Side-chain preferences of a nanobody against a DUF3887 domain-containing protein

A tryptophan on a β-strand marks the site considered here, on a DUF3887 domain-containing protein from Cyanophyceae. The site spans several strands and adjoining helices, and the binder is a nanobody of 122 residues. All structures and outcomes below are computed from predicted interfaces rather than measured.

Target sequence: MKSTPSNQPEQSVQKTFTNLINALEQNNYTNFISQGNPAFKEGLTKQIFTHVSEQLAPRLKKGYSSVFLTKLNQQGYQVYLWKLSFKDGSDDIVARLSLKDAKVAGFWLN

Starting nanobody sequence: EVQVVESGGGLVQPGGSLRLSCAASGFTYILGGNAMGWYRQAPGNQHERVAIIGWNGKTNYPDSVKGRFTISRDNAKNTGYLQMNSLKSEDTAVYYCATSRGPGIGGKLDYWGQGTQVTVSS

In silico complex, binder last:
């Protein structure tokens, strides 16, 4: 049993995650997309972002918590997972952040 | 929970065209990070990938279909398409759509549909 388990991602990754969630909460496409690599930016339109932000922001604003779950290495990507729990009593979501060369390559909430 | 459903298969004459659709559902929110592909399997054969498309629209095709098949995607609907032109009897197979949890086109695909039959016959 680990006496001091590290169940946190690198500080820069946690900051990236927090910035992405804050941008979704505030409907801030520009700040959200700025953290992505070129492929991520090319595939994510403002319309897609805004649709998600409008559905998710009310839940975030009512209160949520996040718990880091794990880091995975998959096909040259670093993948980080968090559980999001919402104070409005709605279902938990797993957030999946894919990074390559410290840039966001994908962000998936399910 | 996550479902992938193909449609658009059928019987077509050689030289004809078909357009297959692939709808992925059961995701709550996608802000990038998946690839979509089409595979086919004729009786007695292994799955052959015939097209793959990444989140950013980059594609790859084997020589057997290059120039005849075109994959595309609509990221807002999480839907993929395979336009198949100049069909040959050799294209007869069950066609499967598959999608990944990862953004690149070189990865393993995690979710597969049940397939749609394409038959090219006179």
């Amino acid at each position: 049993m680990k006496s001091t388990p590290s169940n946190q991602p690198e500080q820069s990754v946690q900051k990236t995650f927090t910035n992405l969630i804050n941008a979704l909460e505030q409907n801030n496409y520009t700040n959200f997309i700025s953290q992505g690599n070129p492929a991520f930016k090319e595939g994510l339109t403002k319309q897609i972002f805004t649709h998600v932000s409008e559905q998710l922001a009310p839940r975030l604003k009512k209160g949520y918590s996040s718990v880091f779950l794990t880091k995975l290495n998959q096909q040259g990507y670093q993948v980080y997972l968090w559980k999001l729990s919402f104070k409005d009593g709605s279902d938990d979501i797993v957030a999946r952040l894919s990074l390559k060369d410290a840039k966001v390559a994908g962000f998936w909430l399910n | 929970e996550v479902q992938v459903v193909e449609s658009g298969g059928g019987l077509v004459q050689p030289g004809g065209s078909l357009r297959l659709s692939c709808a992925a559902s059961g995701f709550t929110y996608i802000l990038g990070g998946n690839a979509m592909g089409w595979y086919r399997q004729a009786p007695g054969n292994q799955h052959e990938r015939v097209a793959i498309i990444g989140w950013n629209g980059k594609t790859n095709y084997p020589d057997s279909v290059k120039g005849r098949f075109t994959i595309s995607r609509d990221n807002a609907k999480n839907t993929g398409y395979l336009q198949m032109n100049s069909l040959k009897s050799e294209d007869t197979a069950v066609y499967y759509c598959a999608t990944s949890r990862g953004p690149g086109i070189g990865g393993k695909l995690d979710y597969w549909g049940q397939g749609t039959q394409v038959t090219v016959s006179s």

Numbering is sequential along each chain and follows no antibody scheme. Edits always name binder residues, and each variant is made from the working design, the best one so far.

The first variant is W55N+G106H+K108L. In CDR2, W55 rests against target F40, G43 and L44, where a helix meets a loop, while G106 and K108 in CDR3 only graze target Q75. The variant is predicted to underperform the working design. No reliable pose emerges, so its contacts are unknown, but a small polar asparagine plausibly cannot replace the broad tryptophan ring.

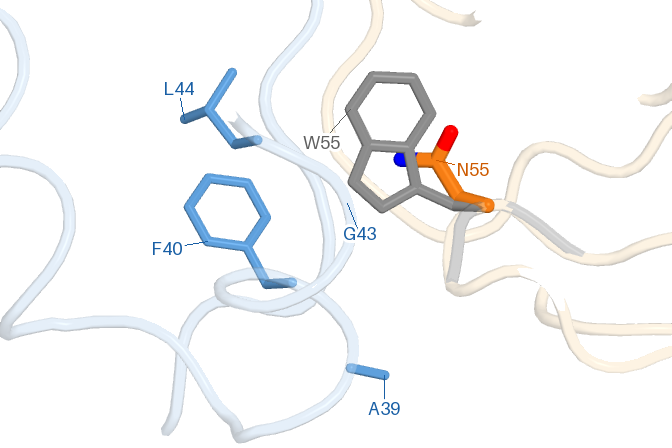
Binder W55N laid onto the earlier pose near target F40, G43 and L44, with the old side chain gray, the new one orange and target residues blue. Dashes in these pictures mark polar contacts in a single prediction; only those that persist from model to model count as bonds in the text.

L31V+W55F+K108D changes two of the same positions and L31 in CDR1, which nestles among target L24, F32, L44, F49, V52 and F107 and pairs its backbone with that of F107. The prediction is a poorer binder than the working design, with no dependable pose. Valine may be too short for this hydrophobic pocket, although its effect is not isolated.

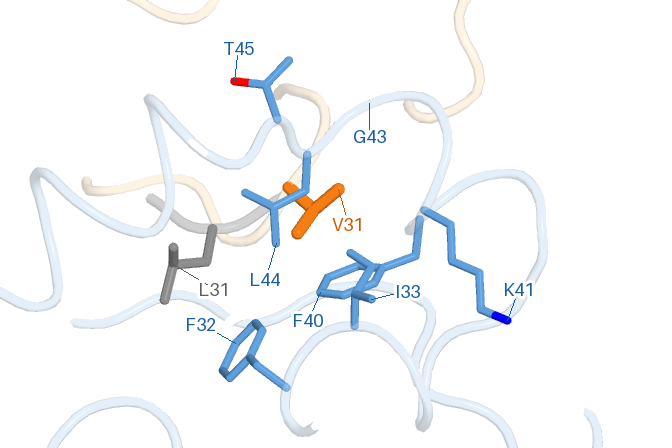
Binder L31V laid onto the earlier pose near target F32, F40 and L44.

In I30P+G102F, the original I30 of CDR1 leans on target W108, the strand tryptophan, and G102 of CDR3 brushes target R96. The edits yield a binder expected to grip less firmly than the working design. Its placement is uncertain. Proline restricts the backbone and could distort the stretch of CDR1 that pairs with the target strand.

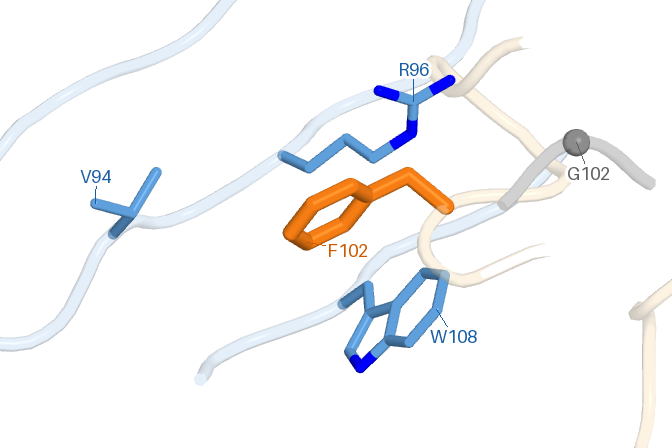
Binder G102F laid onto the earlier pose near target V94, R96 and W108.

F27Y+Y29W+G32N lies wholly in CDR1. F27 contacts target W108; Y29 lies against target V52, Q55, L56 and L109, with a backbone hydrogen bond to L109; and G32 skims target F40 and G106 to W108. In the model this looks like a worse binder than the working design. No pose is trustworthy, but all three replacements add bulk and may crowd the loop.

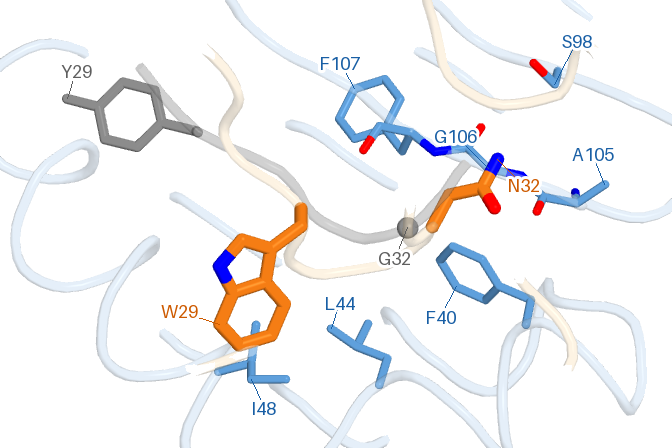
Binder Y29W+G32N laid onto the earlier pose near target F40, L44, I48 and F107.

N56G+G102F replaces N56 of CDR2, which sits against helical target A39, and G102, which only brushes target R96. The variant is predicted to outperform the working design by a wide margin, and both edits are carried forward. F102 now meets target Q74, Q75, Y77, V79 and R96, while G56 lightly touches target A39, E42 and G43. The ring probably helps by covering strand surface that glycine leaves bare, though added flexibility in CDR2 may also contribute.

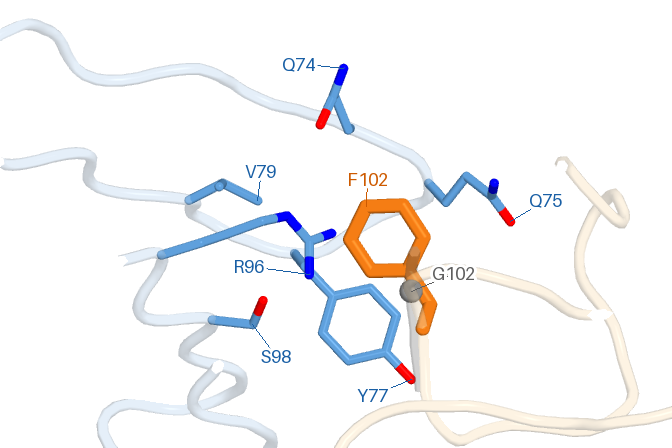
Binder G102F with target Q74, Q75, Y77, V79 and R96.

T28I+W55F alters T28 of CDR1, now in slight contact with target L109 and N110, and W55, which keeps its packing and now hydrogen-bonds to the backbone of target F40. Computation suggests a far poorer binder than the working design. Both edits remove a side-chain hydrogen-bond donor, but without a reliable pose the cause remains open.

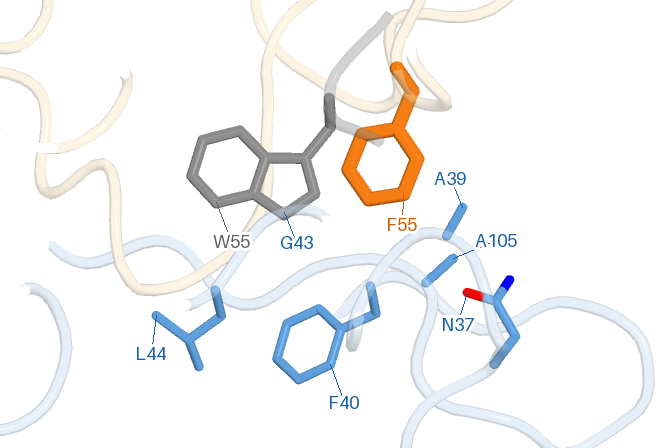
Binder W55F with target A39, F40, G43 and L44.

Y29D+F102Y+G104Y changes Y29, against the target helix bearing V52 and L56, F102, on the patch around target Y77 and V79, and G104, which grazes target Y77. The resulting binder is predicted to grip far less firmly than the working design and has no convincing pose. A charged aspartate probably suits the hydrophobic surroundings of position 29 poorly, although the new tyrosines could also interfere.

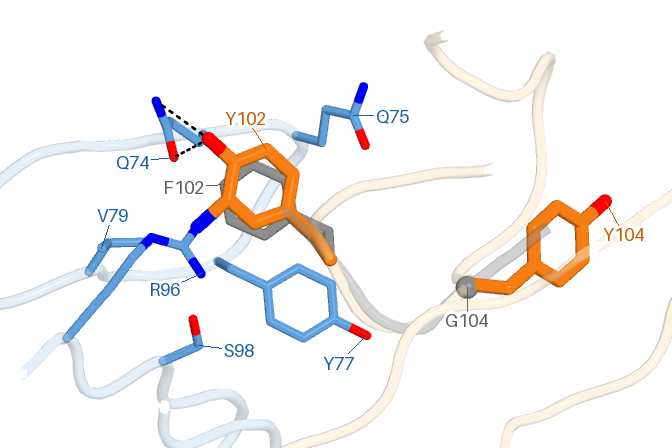
Binder F102Y+G104Y with target Q74, Y77, V79 and R96.

Y29W+W55M exchanges two aromatic residues, Y29 beside target V52 and L56, and W55 over target F40, G43 and L44. As modelled, it looks like a much worse binder than the working design, and its contacts cannot be assigned. Tryptophan may be too wide for position 29, and methionine lacks a flat face to lay over target G43.

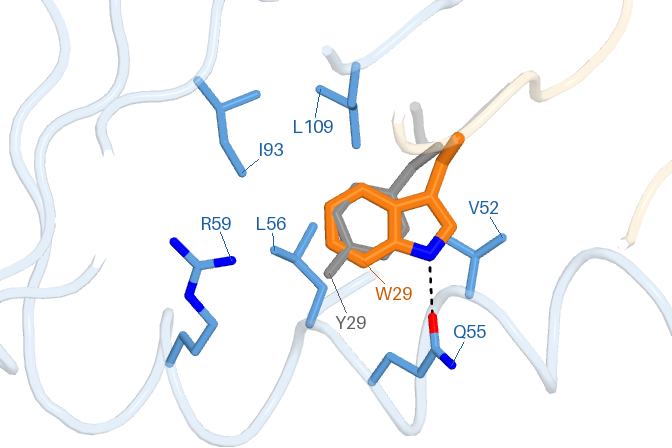
Binder Y29W with target V52, Q55, L56 and L109.

I30Y+W55Q replaces the isoleucine touching target W108 and the tryptophan covering target F40, G43 and L44. It is predicted to underperform the working design substantially. Y30 only skims target I48 and V52, and Q55 retains packing with target G43 alone. Binder Y29 gains a contact with target I93, apparently too little to offset the nonpolar packing lost at both edited positions.

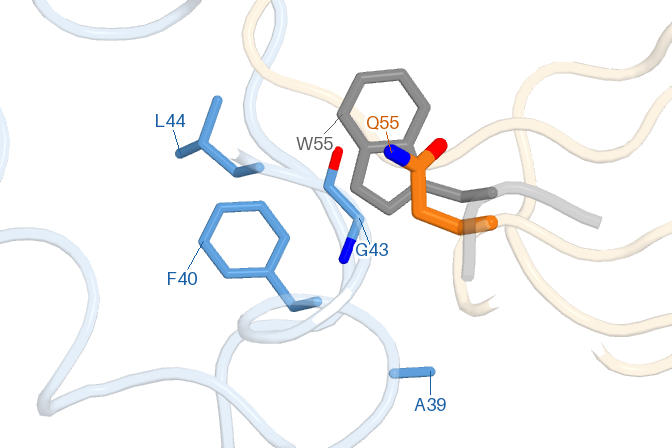
Binder W55Q with target A39, F40, G43 and L44.

In Y29V+S100W, the original Y29 bridges the target helix and strand residue L109, while S100 of CDR3 just reaches target W108. The computed result is a much poorer binder than the working design, with no settled pose. Valine probably cannot span the same gap, and a tryptophan at position 100 may lack room.

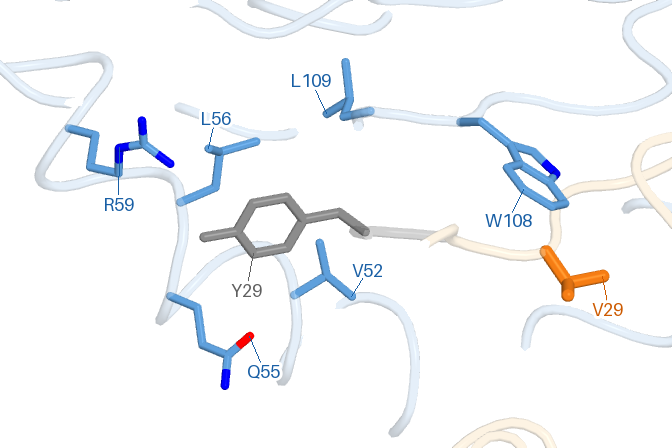
Binder Y29V laid onto the earlier pose near target V52, Q55, L56 and L109.

T28I+L31F+K108D edits T28, lightly touching target L109 and N110, L31 in the hydrophobic pocket, and K108, whose backbone now hydrogen-bonds to target Q75. It yields a binder expected to hold far less firmly than the working design. I28 rests on target N110, F31 keeps the pocket contacts and adds target F40, and D108 keeps the backbone bond, but binder Y29 loses target L56. These contacts hardly explain so large a drop; the bigger ring may nudge CDR1 out of place.

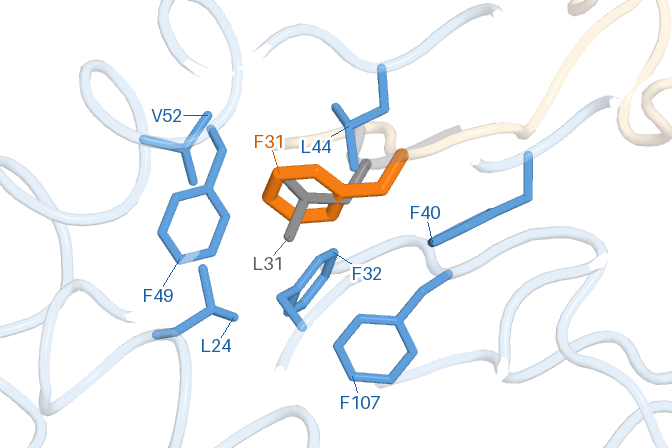
Binder L31F with target L24, F32, F40, L44, F49, V52 and F107.

I30P+W55F+G107A changes I30 on target W108, W55 on target F40, G43 and L44, and G107 of CDR3, in faint contact with target Q75. The variant looks, by prediction, like a far worse binder than the working design. It cannot be placed reliably, like the earlier I30P variant, which is consistent with proline disturbing CDR1 but does not prove it.

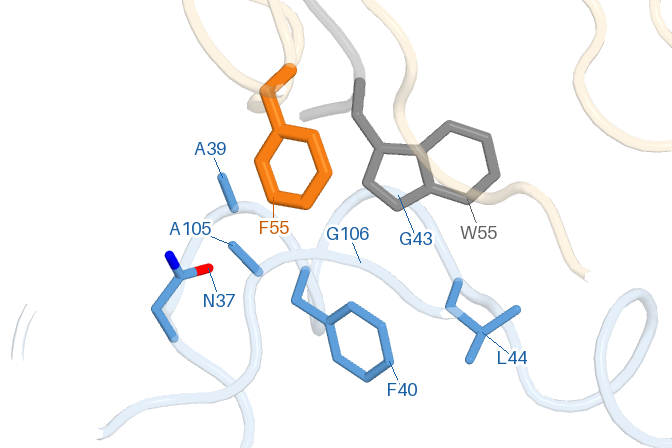
Binder W55F laid onto the earlier pose near target F40, G43 and L44.

W55F+G106D+G107A again edits W55, packed and hydrogen-bonded at target F40, and G107, near target Q75, this time with G106, which has no consistent target contact. It is predicted to outperform the working design, and all three edits are carried forward. F55 preserves the packing without the hydrogen bond, D106 has no steady partner, and A107 grazes target Q75. Elsewhere, the binder G26 backbone bonds to target N110 and binder L31 reaches target L109, while binder L31 and G32 lose backbone bonds to target F107 and W108, respectively, and binder F102 leaves target R96. The contacts give no clear cause, though replacing two glycines may stiffen CDR3. Since F55 is tolerated here, its companion edits may account for the earlier losses with W55F.

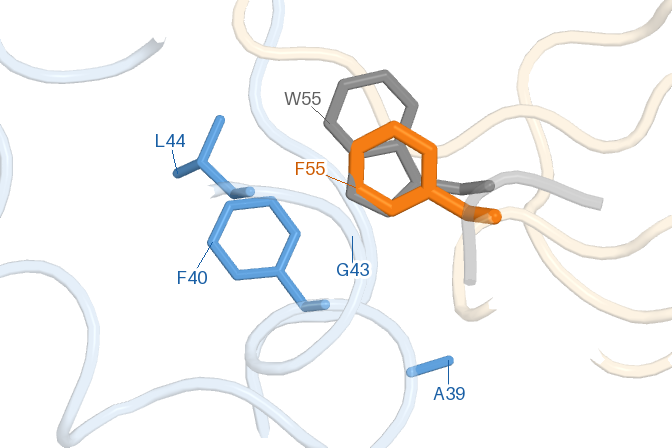
Binder W55F with target A39, F40, G43 and L44.

G32E+G56R replaces G32, now paired backbone to backbone with target F107, and G56, which skirts target A39, E42 and G43. Modelling points to a far poorer binder than the working design and gives no dependable pose. Such a close backbone approach may leave no space for glutamate, though the arginine could also be responsible.

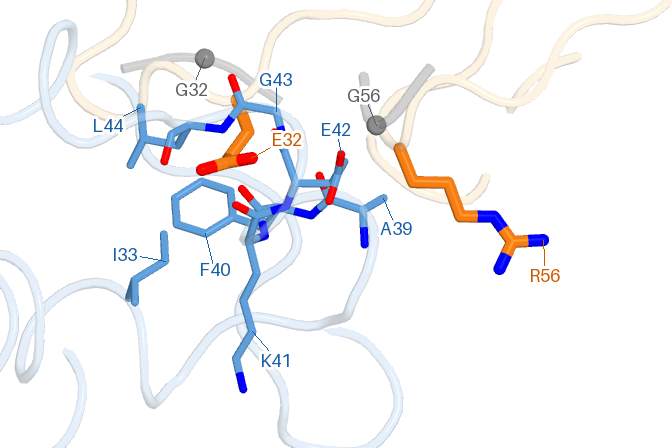
Binder G32E+G56R with target A39, F40, E42 and G43.

In N34F+F55T, the original N34 of CDR1 lies against target W108, and F55 covers target F40, G43 and L44. The modelled binder grips much less firmly than the working design. The pose shifts, leaving F34 without a steady contact and T55 only grazing target A39 and G43. CDR1 rearranges its backbone bonds along the target strand, and binder Y29 loses a hydrogen bond to target R59. Giving up packing at two separate places probably unseats the binder.

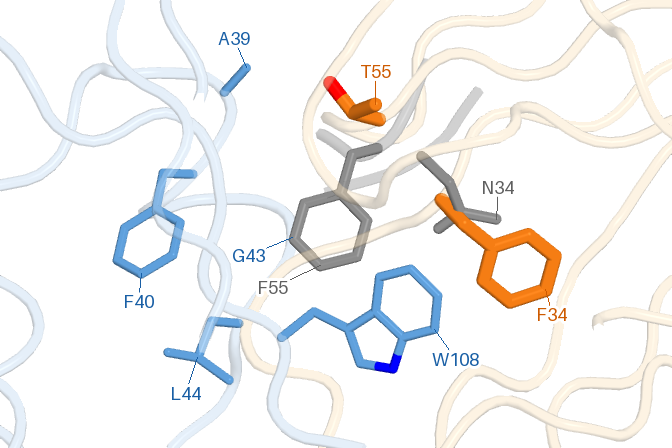
Binder N34F+F55T with target F40, G43, L44 and W108.

G32L+F102S alters the glycine paired with target F107 and the ring lying on target Q74, Q75, Y77, V79 and S98. In the prediction it looks like a much worse binder than the working design, with no credible pose. Serine probably leaves the strand patch uncovered, and leucine may obstruct backbone pairing.

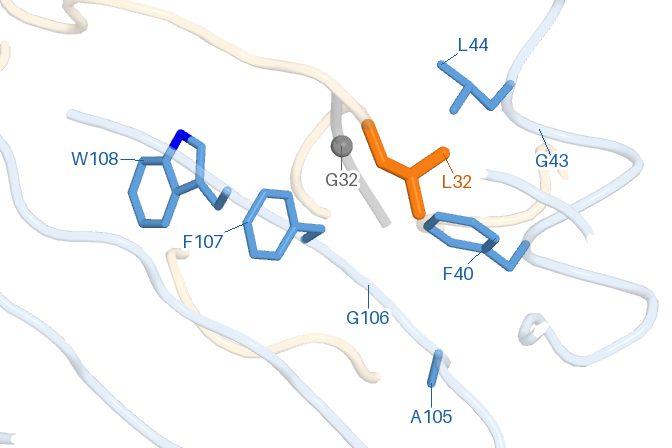
Binder G32L with target F40, G106, F107 and W108.

The best design overall carries W55F+N56G+G102F+G106D+G107A. It is predicted to bind far better than the starting nanobody, with moderate confidence in its modelled interface.

Final nanobody sequence: EVQVVESGGGLVQPGGSLRLSCAASGFTYILGGNAMGWYRQAPGNQHERVAIIGFGGKTNYPDSVKGRFTISRDNAKNTGYLQMNSLKSEDTAVYYCATSRFPGIDAKLDYWGQGTQVTVSS

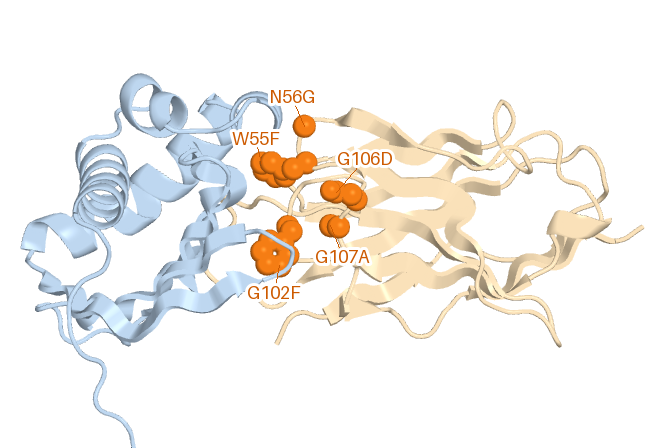
The whole final complex, with the target pale blue, the binder pale orange and side chains that differ from the start as orange spheres.

Against this target, the predictions favor a CDR1 that hydrogen-bonds through its backbone along target F107 to N110. It places tyrosine at binder position 29 against the helix, leucine at 31 in the hydrophobic pocket and glycine at 32 beside the strand, while binder F27, N34 and R101 surround target W108. Two further binder rings support the interface: phenylalanine or tryptophan at 55, over target F40, G43 and L44, and phenylalanine at 102, on target Y77 and V79, favored together with glycine at 56. Because every variant combines edits, the cautions are inferences: the predictions disfavor proline at binder position 30, resizing 29 or 31, adding a side chain at 32, and removing the ring at 55 or 102.